# Reshaping a minibinder against an AHSA1-like N-terminal domain

The target is an Activator of Hsp90 ATPase AHSA1-like N-terminal domain-containing protein from the Elliptochloris clade, possibly just one domain of it.

Target sequence: MPAPVSQPGRLRWRPAMAKWEERDKRWIVEDRQDGVNVNAWHWQETSRLAWSRQRLADLLTGLTAELDPALGQARVTGVKDLTGEAYVTVRKGNKKLAVYDLTLVLSWAGRWQIDGKEVKGEIRVAEFALANEPEEYEFTCTADASSGSTDAQANLREAMAAQRGKLYTLLAQYVAELGQL

The binder has 72 residues, with two helices joined by a loop.

Starting binder sequence: QSALERRLERLRRHLRKIIRKARELAEELAAGAPFAERGGKPPRFTEEQYRLIIEYYEWKQRELRAEIAALQ

Computed backbone of the complex, before any changes:
């Protein structure tokens, strides 16, 4: 049973549990009561997943680790996978909502200059969704154990992982653009 | 081990996530300005946006429940 949204007419703020049961089903029923407004009950979803794959590739490919070039280089090389949902939805009166719930996998590659070894890896961002704050996204950065050396893997993985903040800024740019489609 | 069982499991996970997020958004809406005045985080959306997102998630819950029911 969902708690109803607080109403202005309530005269007190009471956290007591037993009071929730008297509420609340009328606003849910109102969406369905007249049956005549089927389009008002239904959101018209337009999938933007294909656009999202391309746009995220455009925004994120080339995202570069901040690392002394004498020590090495690493950057995002592309979007390996994007799964989930990305919609622009329209409800009555031309109200639009961008809805997304995505798992993003990026490929990255780099070279550790100290030993000349090249490393490949992935960045995964899951729980990338409208209802989540960026602090709730699930970020992992991995290096392919079969590439490079242990030192190259550890150092380049750490340098790529340090780009989380810039990555999230670009994700926010993507979200803003999705909302303008 | 069937494709159907995997499909149902994914739908149920999705439904649970939508229910949880709708609840969290409703709590944020209810906490609005008074929450911010008590040193909490500012609201992430306008009141209209909160209501719109919550309405969308309520609709999505119905769609997911119908899909689950059709597959059982």
């Amino acid at each position: 049973m969902p708690a109803p949204v607080s109403q202005p007419g309530r005269l007190r703020w009471r956290p007591a549990m037993a009071k929730w049961e008297e509420r609340d089903k009328r606003w849910i029923v109102e969406d369905r009561q007249d049956g005549v407004n089927v389009n008002a009950w239904h959101w018209q979803e337009t999938s933007r997943l294909a656009w999202s794959r391309q746009r995220l590739a455009d925004l994120l490919t080339g995202l570069t680790a901040e690392l002394d070039p004498a020590l090495g280089q690493a950057r995002v090389t592309g979007v390996k996978d994007l799964t989930g949902e990305a919609y622009v939805t329209v409800r009555k009166g031309n109200k639009k909502l961008a809805v997304y719930d995505l798992t993003l996998v990026l490929s990255w590659a780099g070279r550790w200059q100290i030993d000349g070894k090249e490393v490949k890896g992935e960045i995964r961002v899951a729980e990338f969704a409208l209802a989540n704050e960026p602090e709730e996204y699930e970020f992992t950065c991995t290096a392919d154990a079969s590439s490079g050396s242990t030192d190259a893997q550890a150092n380049l993985r750490e340098a790529m992982a340090a780009q989380r903040g810039k990555l999230y800024t670009l994700l926010a740019q993507y979200v803003a653009e999705l909302g303008q489609l | 081990q069937s494709a159907l069982e995997r499909r149902l499991e994914r739908l149920r996970r999705h439904l649970r996530k939508i229910i949880r997020k709708a609840r969290e958004l409703a709590e944020e809406l209810a906490a609005g300005a008074p929450f911010a005045e008590r040193g909490g985080k500012p609201p992430r959306f306008t009141e209209e946006q909160y209501r719109l997102i919550i309405e969308y998630y309520e609709w999505k819950q119905r769609e997911l429940r119908a899909e689950i029911a059709a597959l059982q």

The site spans several target strands and neighboring loops. It offers nonpolar surface at W41, W43, L97, V99, L130 and A131, alongside acidic residues such as E45, E85 and D101 and the basic R91 and K95. All structures and outcomes here are computed rather than measured, so real binding may differ.

Each step makes one or more replacements in the parent sequence, the best design up to that point, and is compared with it.

## Step 1: K21->V, Y56->V and E58->I

Against the target, the variant with K21->V, Y56->V and E58->I is predicted to perform worse than the parent sequence. In the parent, K21 on helix 1 rests against target A131 and hydrogen bonds to N132. On helix 2, Y56 nestles among target W43, T89, L97 and V99 and hydrogen bonds to E45, while E58 has no stable partner.

The variant cannot be placed reliably on the target and is dropped. Valine probably lacks the reach and polar groups needed at positions 21 and 56, but the three effects cannot be separated.

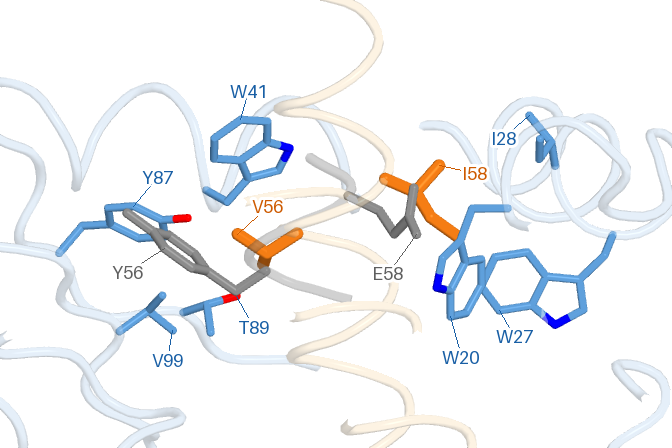
Binder Y56->V and E58->I near target W41, Y87, T89 and V99, with old side chains in gray, new ones in orange and target residues in blue. Here and below, any dashes link polar atoms that lie close in one sampled model; only those that persist from model to model count as bonds in the text.

## Step 2: K60->Q

As a result of K60->Q, predicted affinity toward the target falls. Binder K60, on helix 2, forms a salt bridge with target E45. Glutamine is polar but uncharged, and with it the binder has no dependable modelled position. The missing positive charge is a likely cause, and K60 stays.

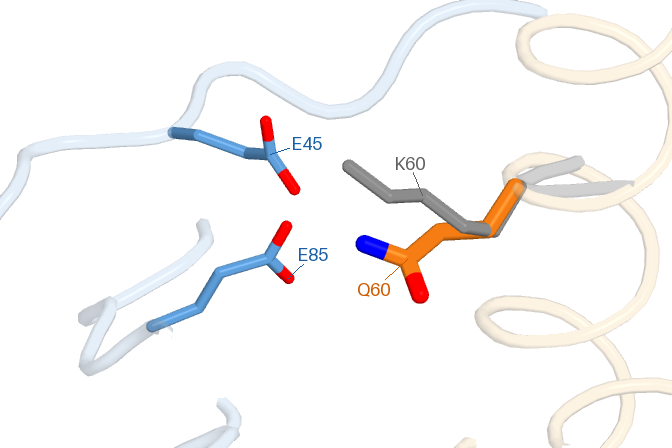
Binder K60->Q laid onto the parent's pose, with target E45 and E85.

## Step 3: R62->I

The predicted binding verdict for R62->I is steady. Binder R62 on helix 2 only grazes target R32 and W41, and isoleucine finds no lasting contact. The binder moves, and its R44 loses a hydrogen bond to the backbone of target A131, apparently at little net cost. The parent sequence is kept.

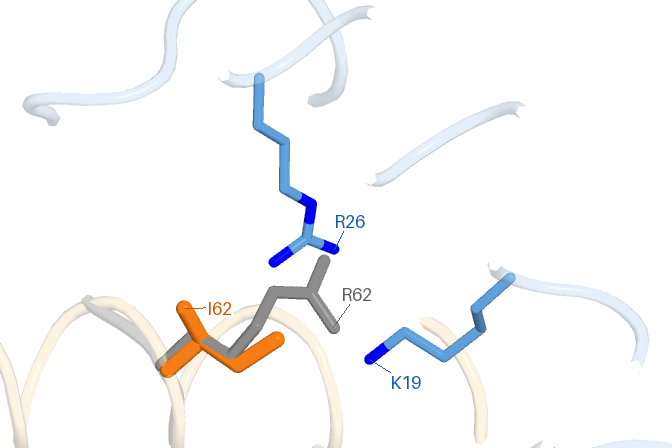
Binder R62->I near target K19 and R26, with the parent laid onto the new pose.

## Step 4: Y57->I

The Y57->I variant is expected to perform worse against the target than the parent sequence. Binder Y57 on helix 2 merely brushes target L130 and A131, yet the variant has no reliable placement. Such light contacts do not explain the loss. Isoleucine branches close to the backbone and may fit this helical position less well. Y57 stays.

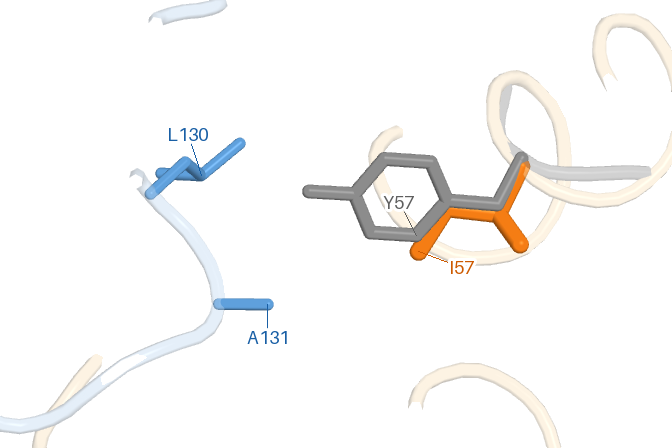
Binder Y57->I laid onto the parent's pose, beside target L130 and A131.

## Step 5: R10->Y

With R10->Y, predicted affinity toward the target is gained. Binder R10 on helix 1 has no consistent partner, whereas tyrosine hydrogen bonds to E85 on a target strand. The binder also resettles, bringing its E55 against target W41.

Arginine might seem the natural match for a glutamate, but opposite charges alone do not guarantee a contact. The stiffer tyrosine may hold its donor group in a better position. Y10 joins the parent sequence.

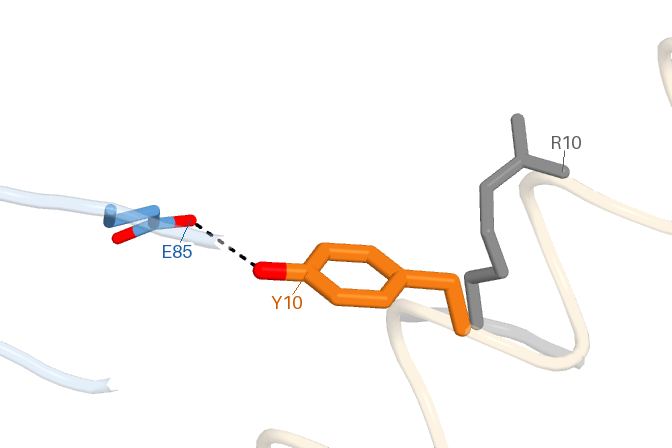
Binder R10->Y and target E85, with the parent laid onto the new pose.

## Step 6: K60->H

The computed verdict on K60->H is that binding worsens. The salt bridge to target E45 disappears, and histidine makes no stable contact in its place. As the binder moves, its K41 pairs with target E133 and its E55 meets target W43, without making up the difference.

Histidine is shorter than lysine and mostly neutral at physiological pH. Together with the glutamine result, this suggests that position 60 needs a long, positive side chain. K60 is retained.

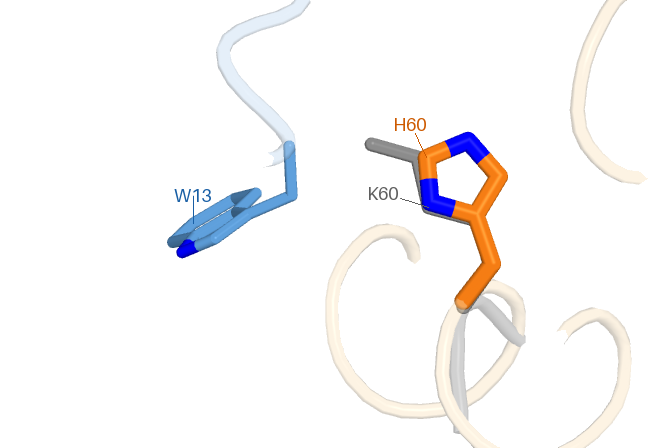
Binder K60->H near target W13, with the parent laid onto the new pose.

## Step 7: L52->E

Against the target, the L52->E variant is modelled as performing worse than the parent sequence. Binder L52 on helix 2 lies against target M17, W43 and K95. Glutamate keeps only the K95 contact, and in the altered pose binder E55 leaves target W41.

A nearby lysine makes an acid look attractive, but no salt bridge appears. The replacement probably gives up useful nonpolar packing for a charge that prefers water, and L52 stays.

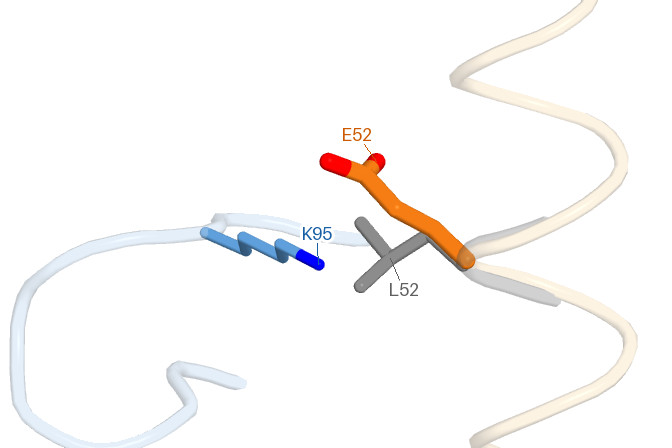
Binder L52->E beside target K95, with the parent laid onto the new pose.

## Step 8: A33->Q, E55->M and K60->L

As a result of A33->Q, E55->M and K60->L, predicted affinity drops sharply. Binder A33, in the loop, has no regular target contact. On helix 2, E55 lies against target W41 and forms a salt bridge with R91, while K60 pairs with target E45.

Methionine and leucine cannot preserve those charge pairs, and no convincing bound arrangement emerges. The result fits the earlier losses at position 60, though each replacement's share is unknown. None is carried forward.

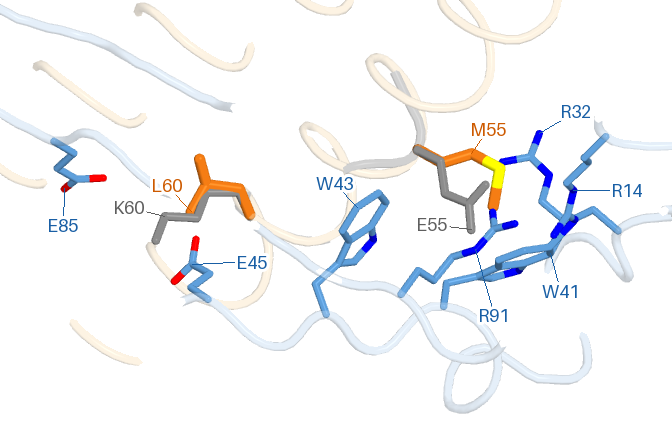
Binder E55->M and K60->L laid onto the parent's pose, near target W41, W43, E45 and R91.

## Step 9: K21->W

The predicted binding verdict for K21->W is greatly improved. Like lysine, tryptophan at this helix 1 position contacts target A131 and hydrogen bonds to N132, but it also covers D101 and A129. The binder adjusts, its K41 gaining a salt bridge with target E133 as its E55 leaves target W41.

Tryptophan combines a broad, rigid ring with a hydrogen bond donor, so it probably succeeds by burying more surface while keeping the polar link. The valine tried in step 1 offers neither feature. W21 enters the parent sequence.

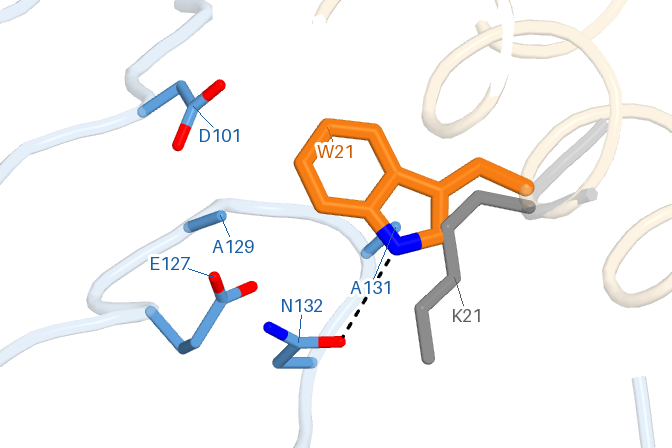
Binder K21->W among target D101, E127, A129, A131 and N132, with the parent laid onto the new pose.

## Step 10: E63->Q

The E63->Q variant is predicted to perform on par with the parent sequence. Binder E63 on helix 2 only skims target N39 and A40, and glutamine holds no contact once the binder repositions. The charge here seems to matter little, and the parent is unchanged.

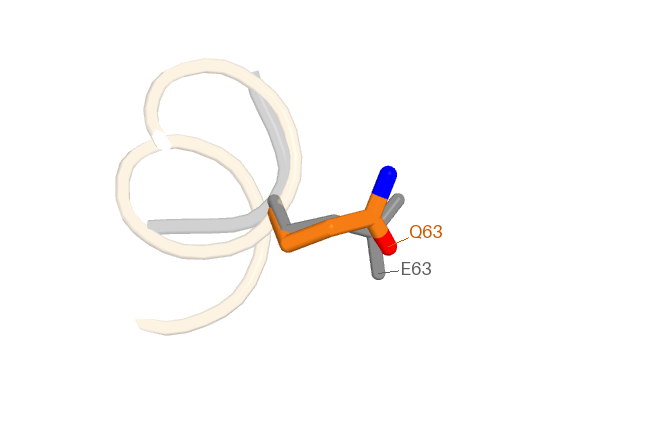
Binder E63->Q with the parent laid onto the new pose and no target residue close enough to draw.

## Step 11: R23->Q, E48->S and Y56->R

With R23->Q, E48->S and Y56->R, computed affinity toward the target declines. Position 23 on helix 1 has no stable contact either way. On helix 2, serine loses the salt bridge from E48 to target K95. R56 forms a salt bridge with target E45 but gives up tyrosine's contacts with W43, T89, L97 and V99.

In the new pose, binder K60 switches from target E45 to E85, and binder W59 also leaves E45. Arginine may be displacing its own neighbors while uncovering nonpolar surface, although the loss at position 48 could matter too. The set is discarded.

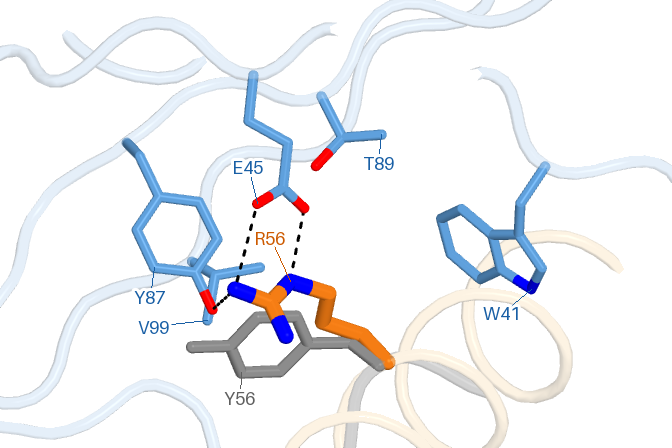
Binder Y56->R near target W41, E45, Y87, T89 and V99, with the parent laid onto the new pose.

## Step 12: R38->L

For R38->L, the modelled binding verdict is steady. Although the binder sits differently, neither side chain at this loop position keeps hold of the target, which fits the neutral result. R38 remains.

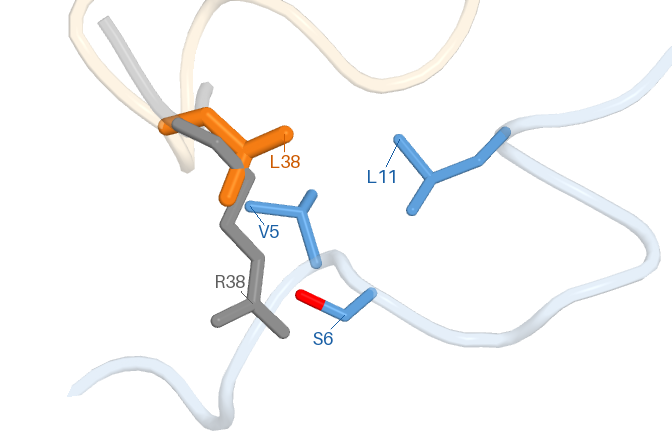
Binder R38->L near target V5, S6 and L11, with the parent laid onto the new pose.

## Step 13: R62->I

Now in a binder carrying Y10 and W21, R62->I is expected to perform on par with the parent sequence. Arginine has no lasting contact here, and isoleucine just reaches target D24 as the binder moves. As in step 3, this helix 2 position looks peripheral, and R62 stays.

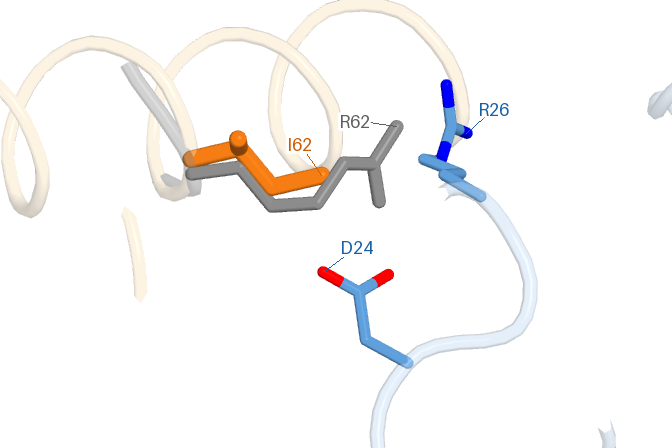
Binder R62->I near target D24 and R26, with the parent laid onto the new pose.

## Step 14: E27->A

As a result of E27->A, predicted affinity is neither gained nor lost. The pose changes, but this helix 1 position has no regular target partner before or after. Alanine suits helices, so trimming the side chain probably disturbs little. The replacement is not kept.

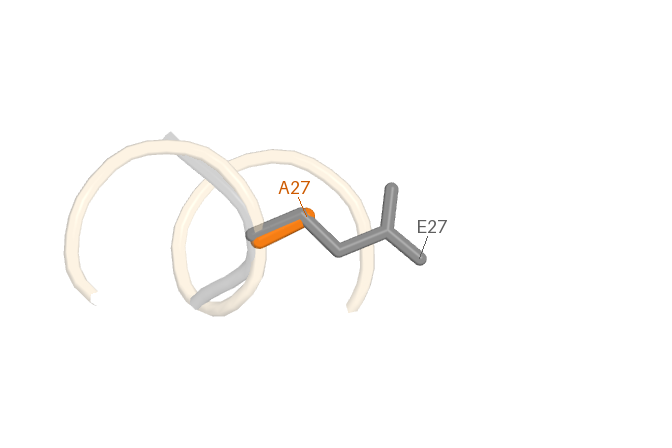
Binder E27->A with the parent laid onto the new pose and no target residue within drawing range.

## Step 15: G39->N, Q49->R and E63->Q

The predicted binding verdict for G39->N, Q49->R and E63->Q is improved. Loop position 39 has no stable target contact in either form. On helix 2, Q49 has none either, whereas R49 lightly meets target L97, A98 and L130. Q63 loses glutamate's faint contact with target N39 and A40.

Because E63->Q alone is neutral in step 10, the gain may come from arginine's longer reach, a change in the loop, or the combination as the binder resettles. The contacts are too slight to decide. All three join the parent sequence.

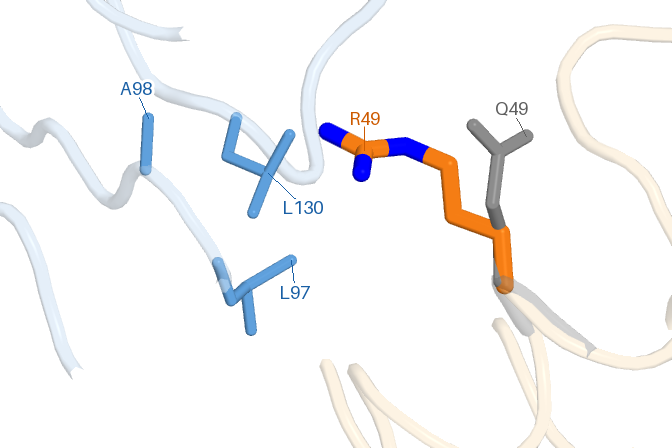
Binder Q49->R beside target L97, A98 and L130, with the parent laid onto the new pose.

## Step 16: E9->D

Against the target, the E9->D variant is computed to perform about as well as the parent sequence. The replacement shortens a helix 1 side chain while keeping its charge. The binder shifts, but neither acid engages the target consistently, and E9 is retained.

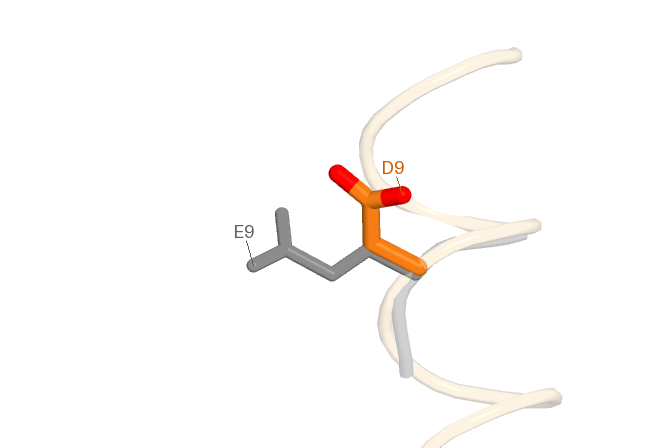
Binder E9->D with the parent laid onto the new pose and no target residue near enough to show.

## Step 17: F45->Y, Y56->F and E58->R

With F45->Y, Y56->F and E58->R, much predicted affinity is lost. In the binder loop, position 45 trades packing against target L130 for a hydrogen bond to its backbone. F56 still lies against target W43, T89, L97 and V99 and adds Y87, but it lacks the hydroxyl that bonds to E45. R58 loses the glancing contact between E58 and target R14.

The effects spread as the binder moves. Its H14 loses a hydrogen bond to target E85, its W59 leaves target H42, and its R44 takes over from K41 in pairing with target E133. The missing hydroxyl at position 56 is a plausible contributor, but no variant isolates it. The parent sequence stands.

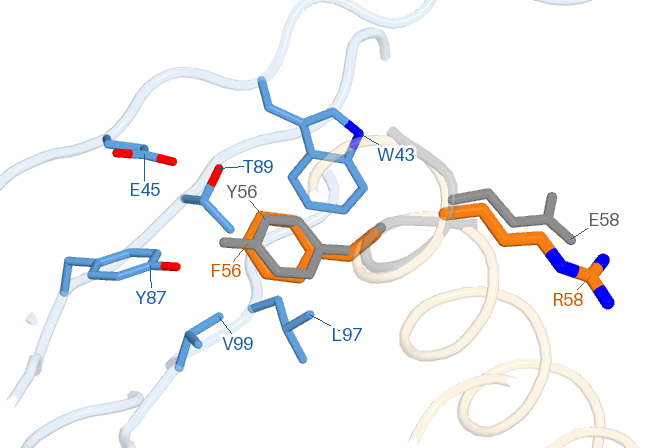
Binder Y56->F and E58->R near target W43, E45, Y87, T89, L97 and V99, with the parent laid onto the new pose.

## The resulting design

The best design overall comes from step 15 and carries R10->Y, K21->W, G39->N, Q49->R and E63->Q. It is predicted to bind far better than the starting design, and its interface is modelled with confidence.

Final binder sequence: QSALERRLEYLRRHLRKIIRWARELAEELAAGAPFAERNGKPPRFTEERYRLIIEYYEWKQRQLRAEIAALQ

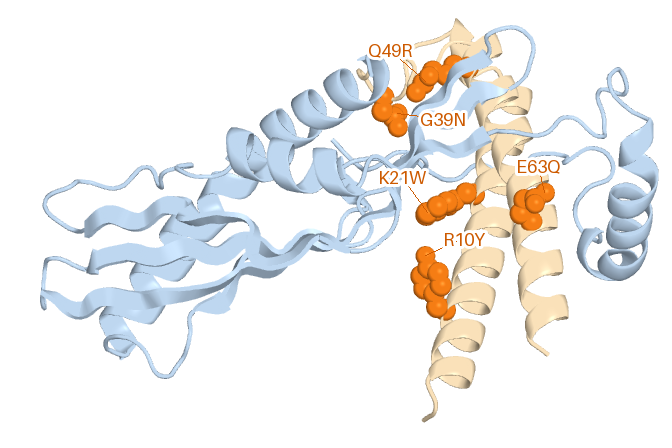
The whole final complex, with the target in pale blue, the binder in pale orange and side chains that differ from the start as orange spheres.

## What this target wants from a binder

The predictions favor a nonpolar and aromatic center. Binder L52, I53, Y56 and W59 on helix 2, with F45 in the loop, cover the target surface around W43, L97, V99 and L130. Tyrosine suits position 56 by also bonding to target E45, though every replacement there comes with other changes. On helix 1, the clearest gain comes from tryptophan at 21, spreading over target D101, A129 and A131 while bonding to N132. Tyrosine at 10 adds a bond to target E85.

Around this center, the predictions favor matched charges, with the best evidence for binder K60 opposite target E45. Binder E48 and E55 pair with target K95 and R91, and binder K17 with target D101 and E127. In the final model, the binder loop's R38 and K41 also meet target E133, and K41 reaches E135.

The predictions argue against removing the charge at binder position 60, putting an acid at 52, or exchanging Y57 for isoleucine, and more tentatively against replacing Y56. Positions 9, 27, 38, 62 and 63 tolerate the single replacements tried, but none of those alone improves predicted binding.